# Side-chain swaps in a minibinder against a STAS domain-containing protein

The target was a STAS domain-containing protein.

Target sequence: MKIPILRLGNILLASIQVDLTDQDALEFQSDMLRMVTETDASGVVIDITALDVVDSFLAQTFNDIATMVQLLGAEVVLCGMQPAVAVTLVEMGRQLVGVETALNLDRGMEKINLRLKARQGSAPKEDRDDG

Starting binder sequence: SELEEEIRKKLENASHEELVEEFKELLKSEDKLEEAAIVLFVIMERAFEDPEIREALLEKFKKMRKEAKTEEERKRYARVRGMVVKYYFEQQNQ

Computed backbone of the complex, before any changes:
Amino acid sequence: MKIPILRLGNILLASIQVDLTDQDALEFQSDMLRMVTETDASGVVIDITALDVVDSFLAQTFNDIATMVQLLGAEVVLCGMQPAVAVTLVEMGRQLVGVETALNLDRGMEKINLRLKARQGSAPKEDRDDG
Amino acid sequence: SELEEEIRKKLENASHEELVEEFKELLKSEDKLEEAAIVLFVIMERAFEDPEIREALLEKFKKMRKEAKTEEERKRYARVRGMVVKYYFEQQNQ
């Protein structure tokens, strides 16, 4: 099952609606990394509202994505955690350093936009002709 | 590659702080961006291997991104990002 990654301006959004096989999780990781570089994304929001359970492989995959994306210069927000998933991710949370969480997609989008605005300083606006 | 091997040997015993400083220095020059990409790839490897180092590295990169104020600095970082992801997928083809 391929997870769609939507581009919303400079933010990438993925909503995980089904349990992922290990192969699906690795494909999702690869797709996310490609999209971040291809679109020059500044932020990533991952919505896991539909996940009842997260196994250790998927938790590690989220950690790897978050680490790679942050080192590549984008902000990451994970939203929509159910209680059981939250417990699992808290146990892995020391490996999810730098990942903000949010109650749902609306709050996640607010949080990622806030973080991106905090990064914008007095940067020039003349970059439209950059190849 | 010979450049990659040279840089890895130079940085074999570098601390995470030294790696970040080397990356920041290389990122200042348009003609050193390939070297910067290799250093960033080494940083990613260290972050994957050790969660405590990962936390320290991510915090330093958060600060560095806030300090990059010019469009030229952001463009150099974006170019390095593309190189690192390209290297990453090349390693996966083994």

Every structure and binding outcome described here was predicted by computation, and none was measured.

## Trial 1: Phe48 to Leu and Gly82 to Leu

In the starting binder, the first reference, Phe48 of helix 3 lay against the target's Asp64, Thr67 and Met68, while Gly82 of helix 5 grazed its Thr37. Swapping both for leucine raised the predicted affinity greatly, and the variant became the reference.

Leu48 kept the same partners, and Leu82 settled against Thr37, although the binder's Arg81 lost a backbone hydrogen bond to target Ala41 and its Val84 left target Leu72. Leucine favors a helix and offers nonpolar surface that glycine lacks, which may have helped, but neither swap was tested alone.

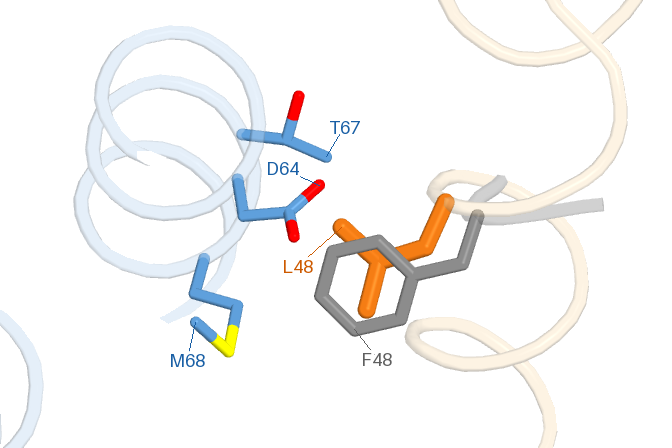
Phe48 to Leu beside target Asp64, Thr67 and Met68, with the old side chain gray, the new one orange and the target's residues blue. Only one of the repeated predictions is pictured each time, with dashes for its possible hydrogen bonds; the text goes by what most predictions agree on, which may be fewer bonds.

## Trial 2: Arg65 to Glu

Arg65, in binder helix 4, hydrogen-bonded to the backbone of target Gln70 and touched Gly73, close to the like-charged Arg119. For the glutamate variant, the predicted affinity declined sharply, and the reference stood.

No reliable bound arrangement emerged. Glutamate might have suited target Arg119, but it cannot donate a hydrogen bond to a backbone carbonyl, and it may have been repelled by target Glu75, a salt-bridge partner of Arg65 in the starting design.

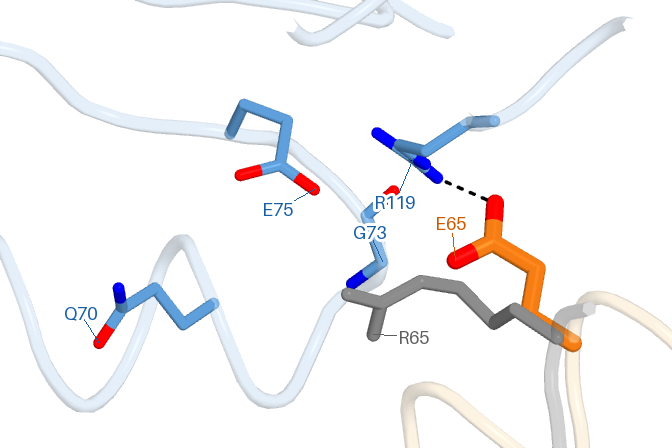
Arg65 to Glu with target Gln70, Gly73, Glu75 and Arg119.

## Trial 3: Ile43 to Trp

Ile43, in binder helix 3, rested on target Leu71. The computed verdict on tryptophan was strongly unfavorable, and the swap was dropped.

Trp43 made no lasting contact with the target. The binder also lost the packing of Leu48 on target Met68 and the hydrogen bonds from Arg65 and Tyr77 to the target backbone at Gln70 and Leu71. The large indole probably disturbed the fit of its neighbors.

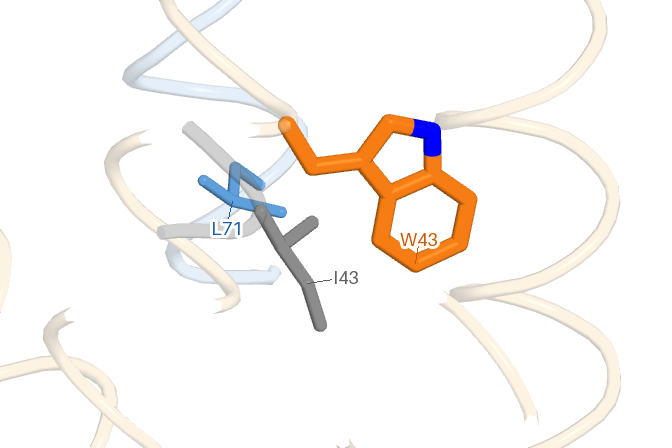
Ile43 to Trp near target Leu71.

## Trial 4: Arg81 to Ile and Val85 to His

In binder helix 5, Arg81 formed a salt bridge with Asp40 on a target loop, and both touched target Leu72 and hydrogen-bonded to its backbone. Binder Val85 lay on Thr37 and Leu72. With isoleucine at 81 and histidine at 85, predicted binding worsened greatly, and neither was kept.

The variant could not be placed on the target with confidence. Isoleucine cannot make arginine's polar bonds, and histidine brought a polar ring to a largely nonpolar contact, so either could have been responsible.

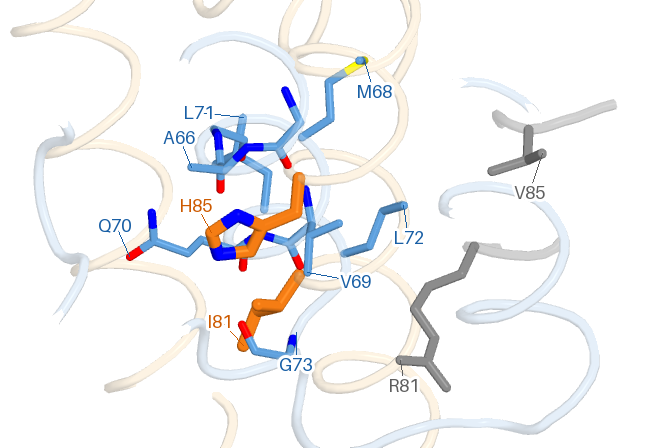
Arg81 to Ile and Val85 to His, laid onto the earlier design's pose beside target residues Ile65 to Ala74.

## Trial 5: Arg54 to Phe

Arg54, in binder helix 4, leaned on the target's Thr67 and Val97. The binder with phenylalanine there was expected to bind far less avidly than the reference, which was retained.

It docked differently, with Phe54 on target Leu71. A broad, rigid ring may not have fitted where the flexible arginine had lain.

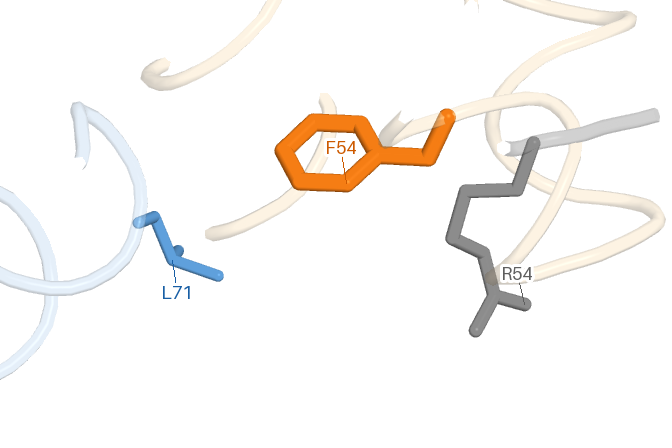
Arg54 to Phe near target Leu71, with the old binder laid onto the new pose.

## Trial 6: Arg81 to Met

This trial altered only binder Arg81, the partner of target Asp40 and Leu72. Methionine lowered the predicted affinity steeply and was discarded.

No dependable pose was found. Methionine resembles the long nonpolar stem of arginine but lacks its charged, hydrogen-donating tip, so packing alone appeared insufficient here. The result also suggested that losing Arg81 could have accounted for trial 4, without clearing His85.

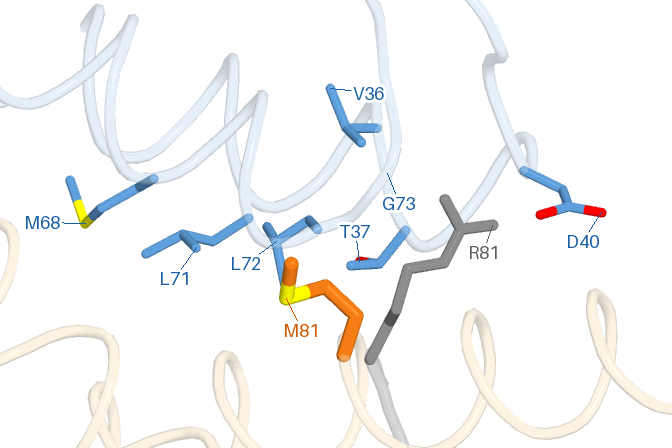
Arg81 to Met, laid onto the earlier design's pose near target Thr37, Asp40 and Leu72.

## Trial 7: Leu58 to Tyr

Leu58, in binder helix 4, nestled among the target's Gln70, Leu71 and Val97. For the tyrosine variant, the modelled affinity declined, and leucine stayed.

Tyr58 touched target Gln70 and Gly98 and hydrogen-bonded to Glu75 and Arg115, but no longer met Leu71 or Val97. The new polar bonds, which must compete with water, apparently did not repay the lost hydrophobic packing.

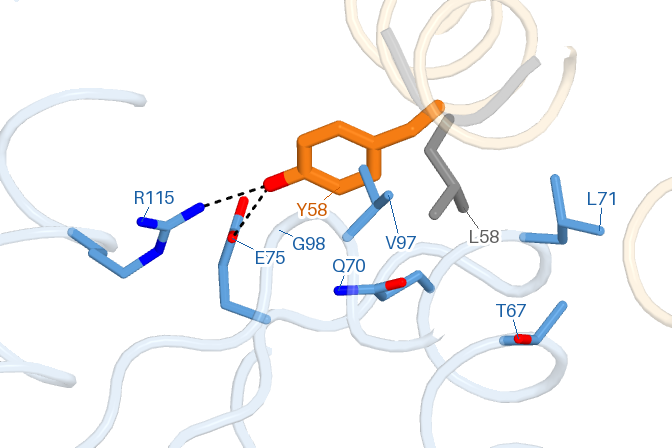
Leu58 to Tyr among target Gln70, Leu71, Glu75, Val97, Gly98 and Arg115.

## Trial 8: Leu48 to Pro

Binder Leu48, carried from trial 1, covered the target's Asp64, Thr67 and Met68. Proline was predicted to be highly detrimental, and the reference was unchanged.

The complex had no convincing arrangement. Proline lacks the backbone NH that a helix uses for hydrogen bonding, so it probably distorted helix 3 as well as removing leucine's reach.

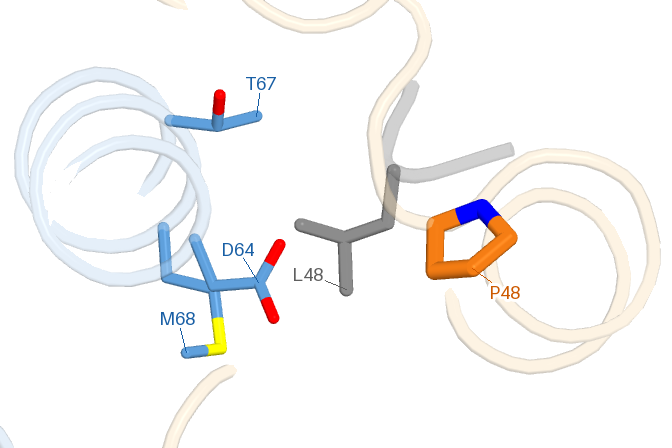
Leu48 to Pro, laid onto the earlier design's pose by target Asp64, Thr67 and Met68.

## Trial 9: Leu58 to Ala

Binder Leu58, in contact with target Gln70, Leu71 and Val97, was next shortened to alanine. Predicted binding worsened markedly, and the swap was set aside.

Ala58 had no consistent partner and the binder shifted, its Arg54 gaining a hydrogen bond to target Thr67 while its Arg65 lost the one to Gln70. A methyl group was probably too short to reach the nonpolar patch that tyrosine had also missed.

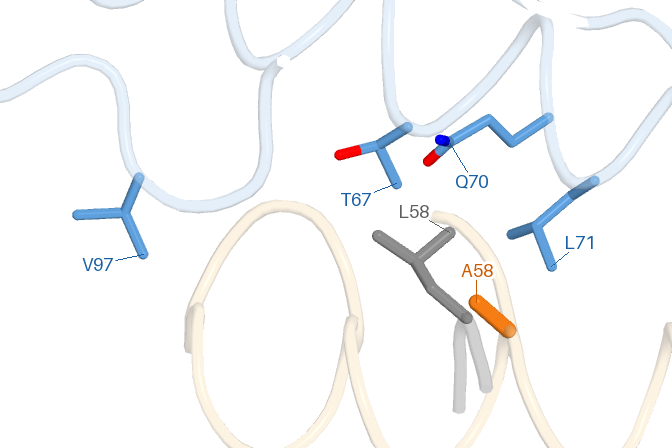
Leu58 to Ala with target Thr67, Gln70, Leu71 and Val97.

## Trial 10: Leu58 to Thr and Arg81 to Lys

These swaps combined binder Leu58, over target Gln70, Leu71 and Val97, with binder Arg81, at Asp40 and Leu72. The variant was expected to bind much less avidly than the reference and was not adopted.

Lys81 reproduced arginine's salt bridge, backbone hydrogen bond and packing, whereas Thr58 reached only Gln70. The binder shifted, and its Arg54 again hydrogen-bonded to target Thr67. The likeness to the alanine variant cast suspicion on position 58, though lysine was never tested alone.

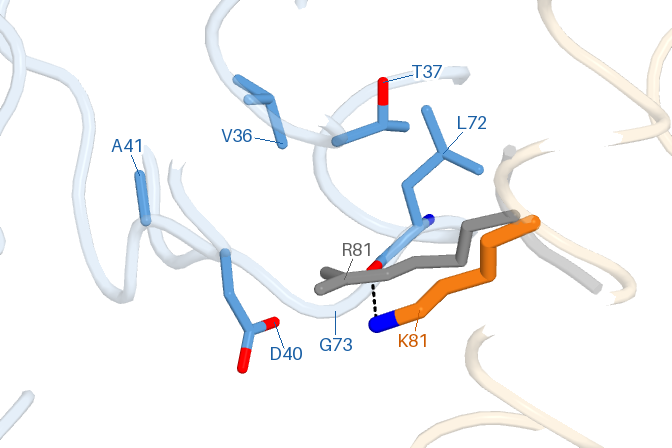
Arg81 to Lys with target Thr37, Asp40 and Leu72.

## Trial 11: Phe89 to Leu

Phe89, in binder helix 5, lay along Ser30 and Arg34 of a target helix. Leucine raised the predicted affinity, and this variant became the reference.

Leu89 touched the same residues, so the contacts did not explain the gain. A smaller, more flexible side chain may simply have sat more comfortably there.

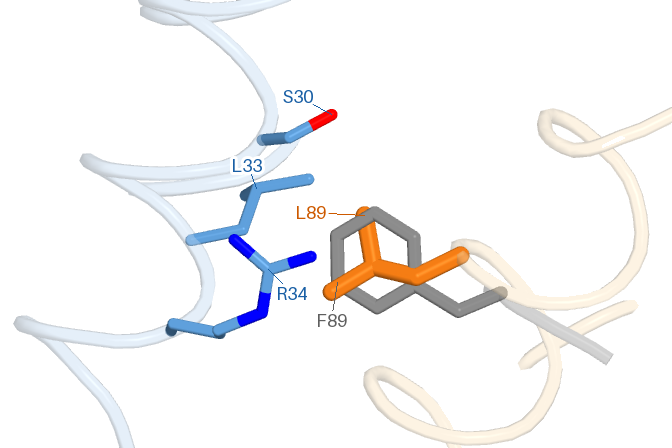
Phe89 to Leu against target Ser30, Leu33 and Arg34.

## Trial 12: Ala47 to Pro and Arg74 to Tyr

Ala47, in binder helix 3, brushed the target's Thr67 and Leu71, while Arg74 in helix 5 had no regular partner on the target. For the variant with Pro47 and Tyr74, the computed affinity fell heavily, and both swaps were abandoned.

Its position on the target was uncertain. Another proline in helix 3 was a plausible cause, but a contribution from Tyr74 could not be excluded.

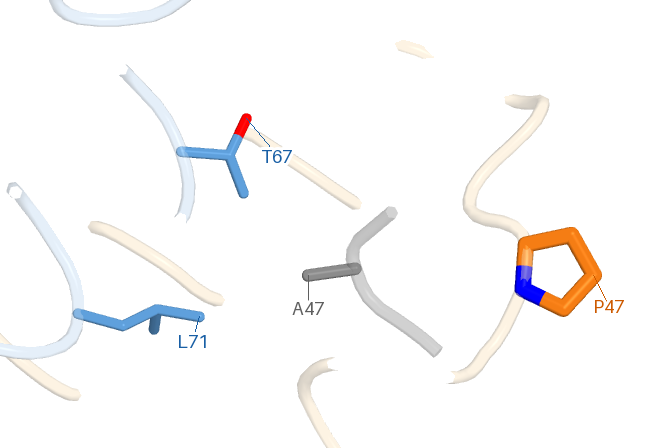
Ala47 to Pro, laid onto the earlier design's pose near target Thr67 and Leu71.

## Trial 13: Tyr88 to Thr

Tyr88, in binder helix 5, hydrogen-bonded to target Gln29 and rested on Leu33 and Met68. The prediction for threonine was unfavorable, so tyrosine remained.

Thr88 only skimmed Leu33. New hydrogen bonds, from binder Arg54 to the backbone of target Gln95 and from binder Gln92 to target Ser30, did not make up the difference. Threonine kept a hydroxyl but probably lacked the length to deliver it or to span both nonpolar residues.

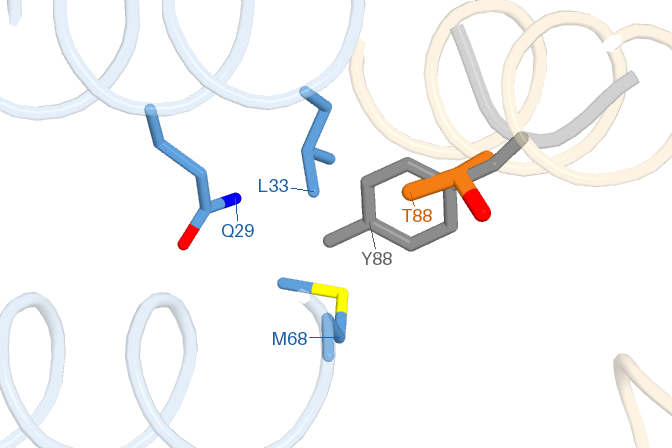
Tyr88 to Thr with target Gln29, Leu33 and Met68.

## Trial 14: Leu57 to Phe

Leu57, in binder helix 4, made only glancing contact with target Leu71. With phenylalanine, predicted binding held about level, and the reference was kept.

Phe57 was just as peripheral, although binder Arg65 now touched target Arg119. The extra bulk seemed to find little to grip or obstruct.

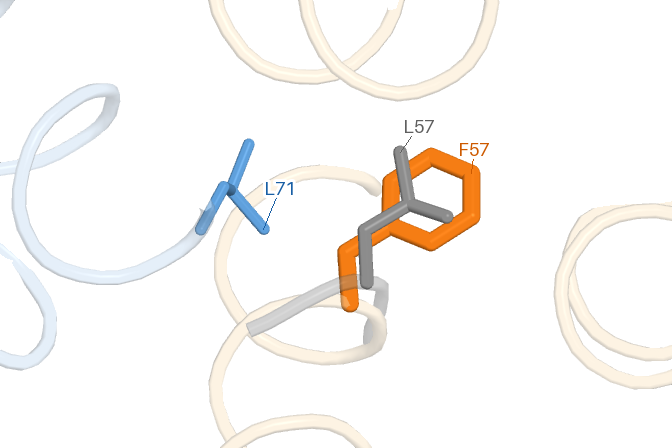
Leu57 to Phe near target Leu71.

## Trial 15: Arg54 to Val

In the current reference, binder Arg54 lay against target Thr67. The binder with valine there was expected to bind more avidly, and it became the new reference.

Val54 met both Thr67 and Val97. Elsewhere, binder Tyr88 added packing on target Gln29, and binder Arg65 gave up its backbone hydrogen bond to Gln70. Given the result with phenylalanine, this site appeared to favor a nonpolar group only if it was compact.

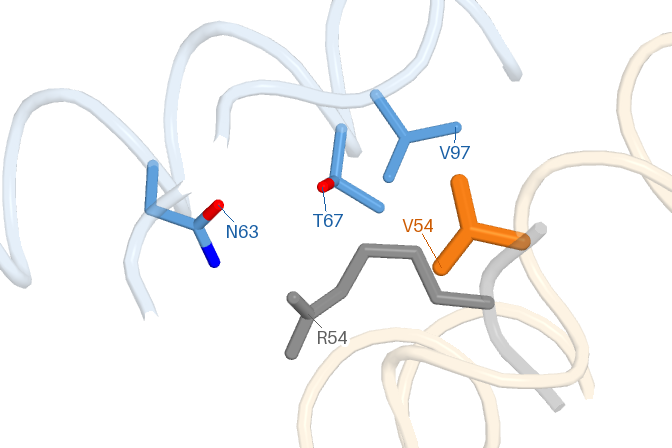
Arg54 to Val with target Asn63, Thr67 and Val97.

## Trial 16: Met44 to Glu and Val54 to Arg

Met44, in binder helix 3, touched target Met68, and binder Val54 touched Thr67 and Val97. Glutamate at 44 with arginine restored at 54 lowered the predicted affinity drastically, and the reference stood.

No trustworthy pose remained. This variant differed only by Glu44 from the design of trial 11, which had docked with Arg54, so the glutamate was the likely cause. Burying its charge against a methionine would be costly.

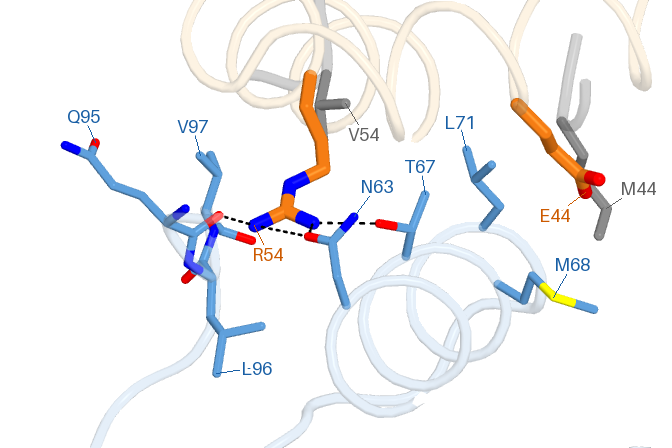
Met44 to Glu and Val54 to Arg with target Thr67, Met68, Leu71 and Val97.

## Trial 17: Phe61 to Tyr and Tyr88 to Asn

Phe61, in binder helix 4, sat on target Leu71, while binder Tyr88 engaged Gln29, Leu33 and Met68. For the variant with Tyr61 and Asn88, the predicted affinity declined steeply, and neither swap was retained.

Tyr61 stayed on Leu71 and added a hydrogen bond to its backbone, but Asn88 hardly reached Leu33 and Met68. Binder Gln92 gained a hydrogen bond to target Ser30, and binder Leu82 left target Glu38. Shortening residue 88 probably hurt, as in trial 13, but the share due to Tyr61 was unknown.

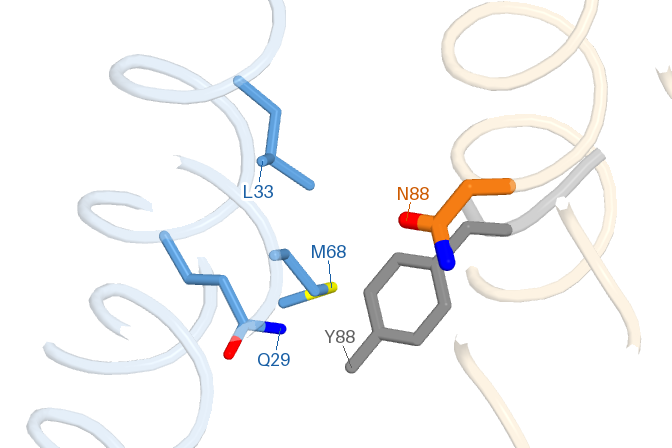
Tyr88 to Asn with target Gln29, Leu33 and Met68.

## Trial 18: Phe61 to Met

Here binder Phe61, on target Leu71, was changed alone. Methionine was computed to be of little consequence, and phenylalanine stayed.

Met61 touched Leu71 only lightly. Binder Ile43 gained contact with that leucine, while binder Val54 lost target Thr67. These changes may have roughly cancelled, suggesting that the ring was not essential.

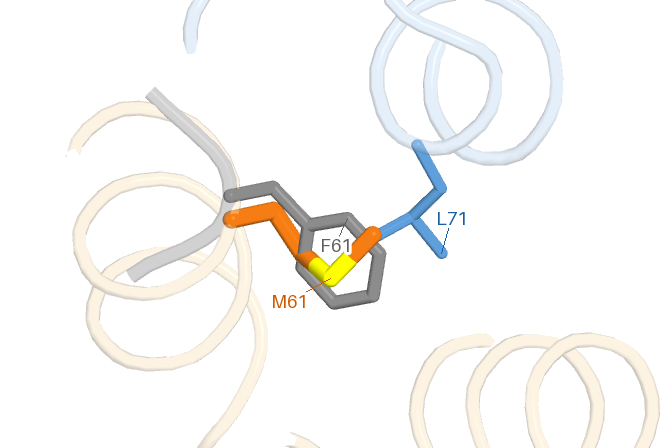
Phe61 to Met near target Leu71.

## Trial 19: Gln91 to Asn

Gln91, in binder helix 5, had no persistent contact with the target. With asparagine, predicted binding worsened greatly, and the swap was rejected.

The variant could not be docked with confidence, which the contacts did not explain. Asparagine suits helices less well than glutamine, but that remained a conjecture.

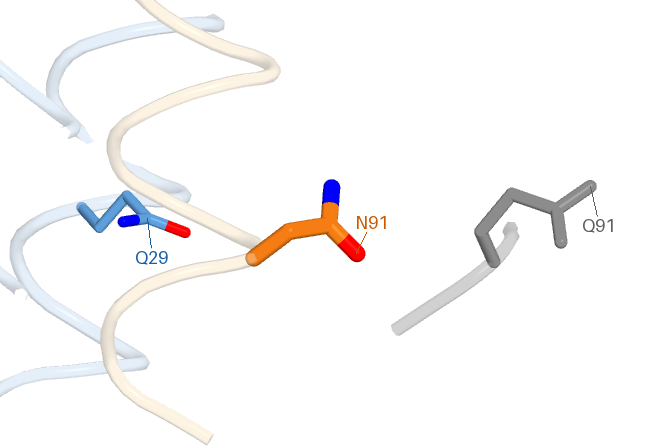
Gln91 to Asn, laid onto the earlier design's pose near target Gln29.

## The resulting design

The best design was that of trial 15, carrying Phe48 to Leu, Arg54 to Val, Gly82 to Leu and Phe89 to Leu. It was predicted to bind far better than the starting binder, with a confidently modelled interface.

Final binder sequence: SELEEEIRKKLENASHEELVEEFKELLKSEDKLEEAAIVLFVIMERALEDPEIVEALLEKFKKMRKEAKTEEERKRYARVRLMVVKYYLEQQNQ

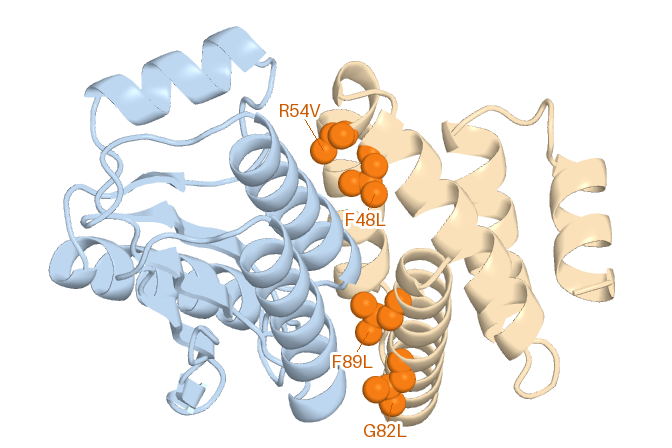
The whole final complex, with the target pale blue, the binder pale orange and the side chains that differ from the start as orange spheres.

## What this target wants from a binder

The predictions favored well-sized nonpolar side chains along the target helix bearing Thr67, Met68 and Leu71. On the binder, these were methionine at 44, leucine at 48, a compact valine at 54 and leucine at 58, the last two also reaching target Val97. Phenylalanine and methionine served about equally at 61. Against the target helix running from Gln29 to Glu38, the favored binder had Leu82, Val85, Leu89 and a tyrosine at 88, long enough to join packing with a hydrogen bond.

The predictions also favored a positive hydrogen-bond donor at binder position 81, facing target Asp40 and the Leu72 backbone, and arginine over glutamate at 65. The binder's Tyr77 supplied a further hydrogen bond to the target's Leu71 backbone.

They argued against proline in helix 3, bulky rings at 43 and 54, glutamate at 44, short side chains at 58 and 88, and asparagine at 91. In these models, added hydrogen bonds did not compensate for lost nonpolar packing.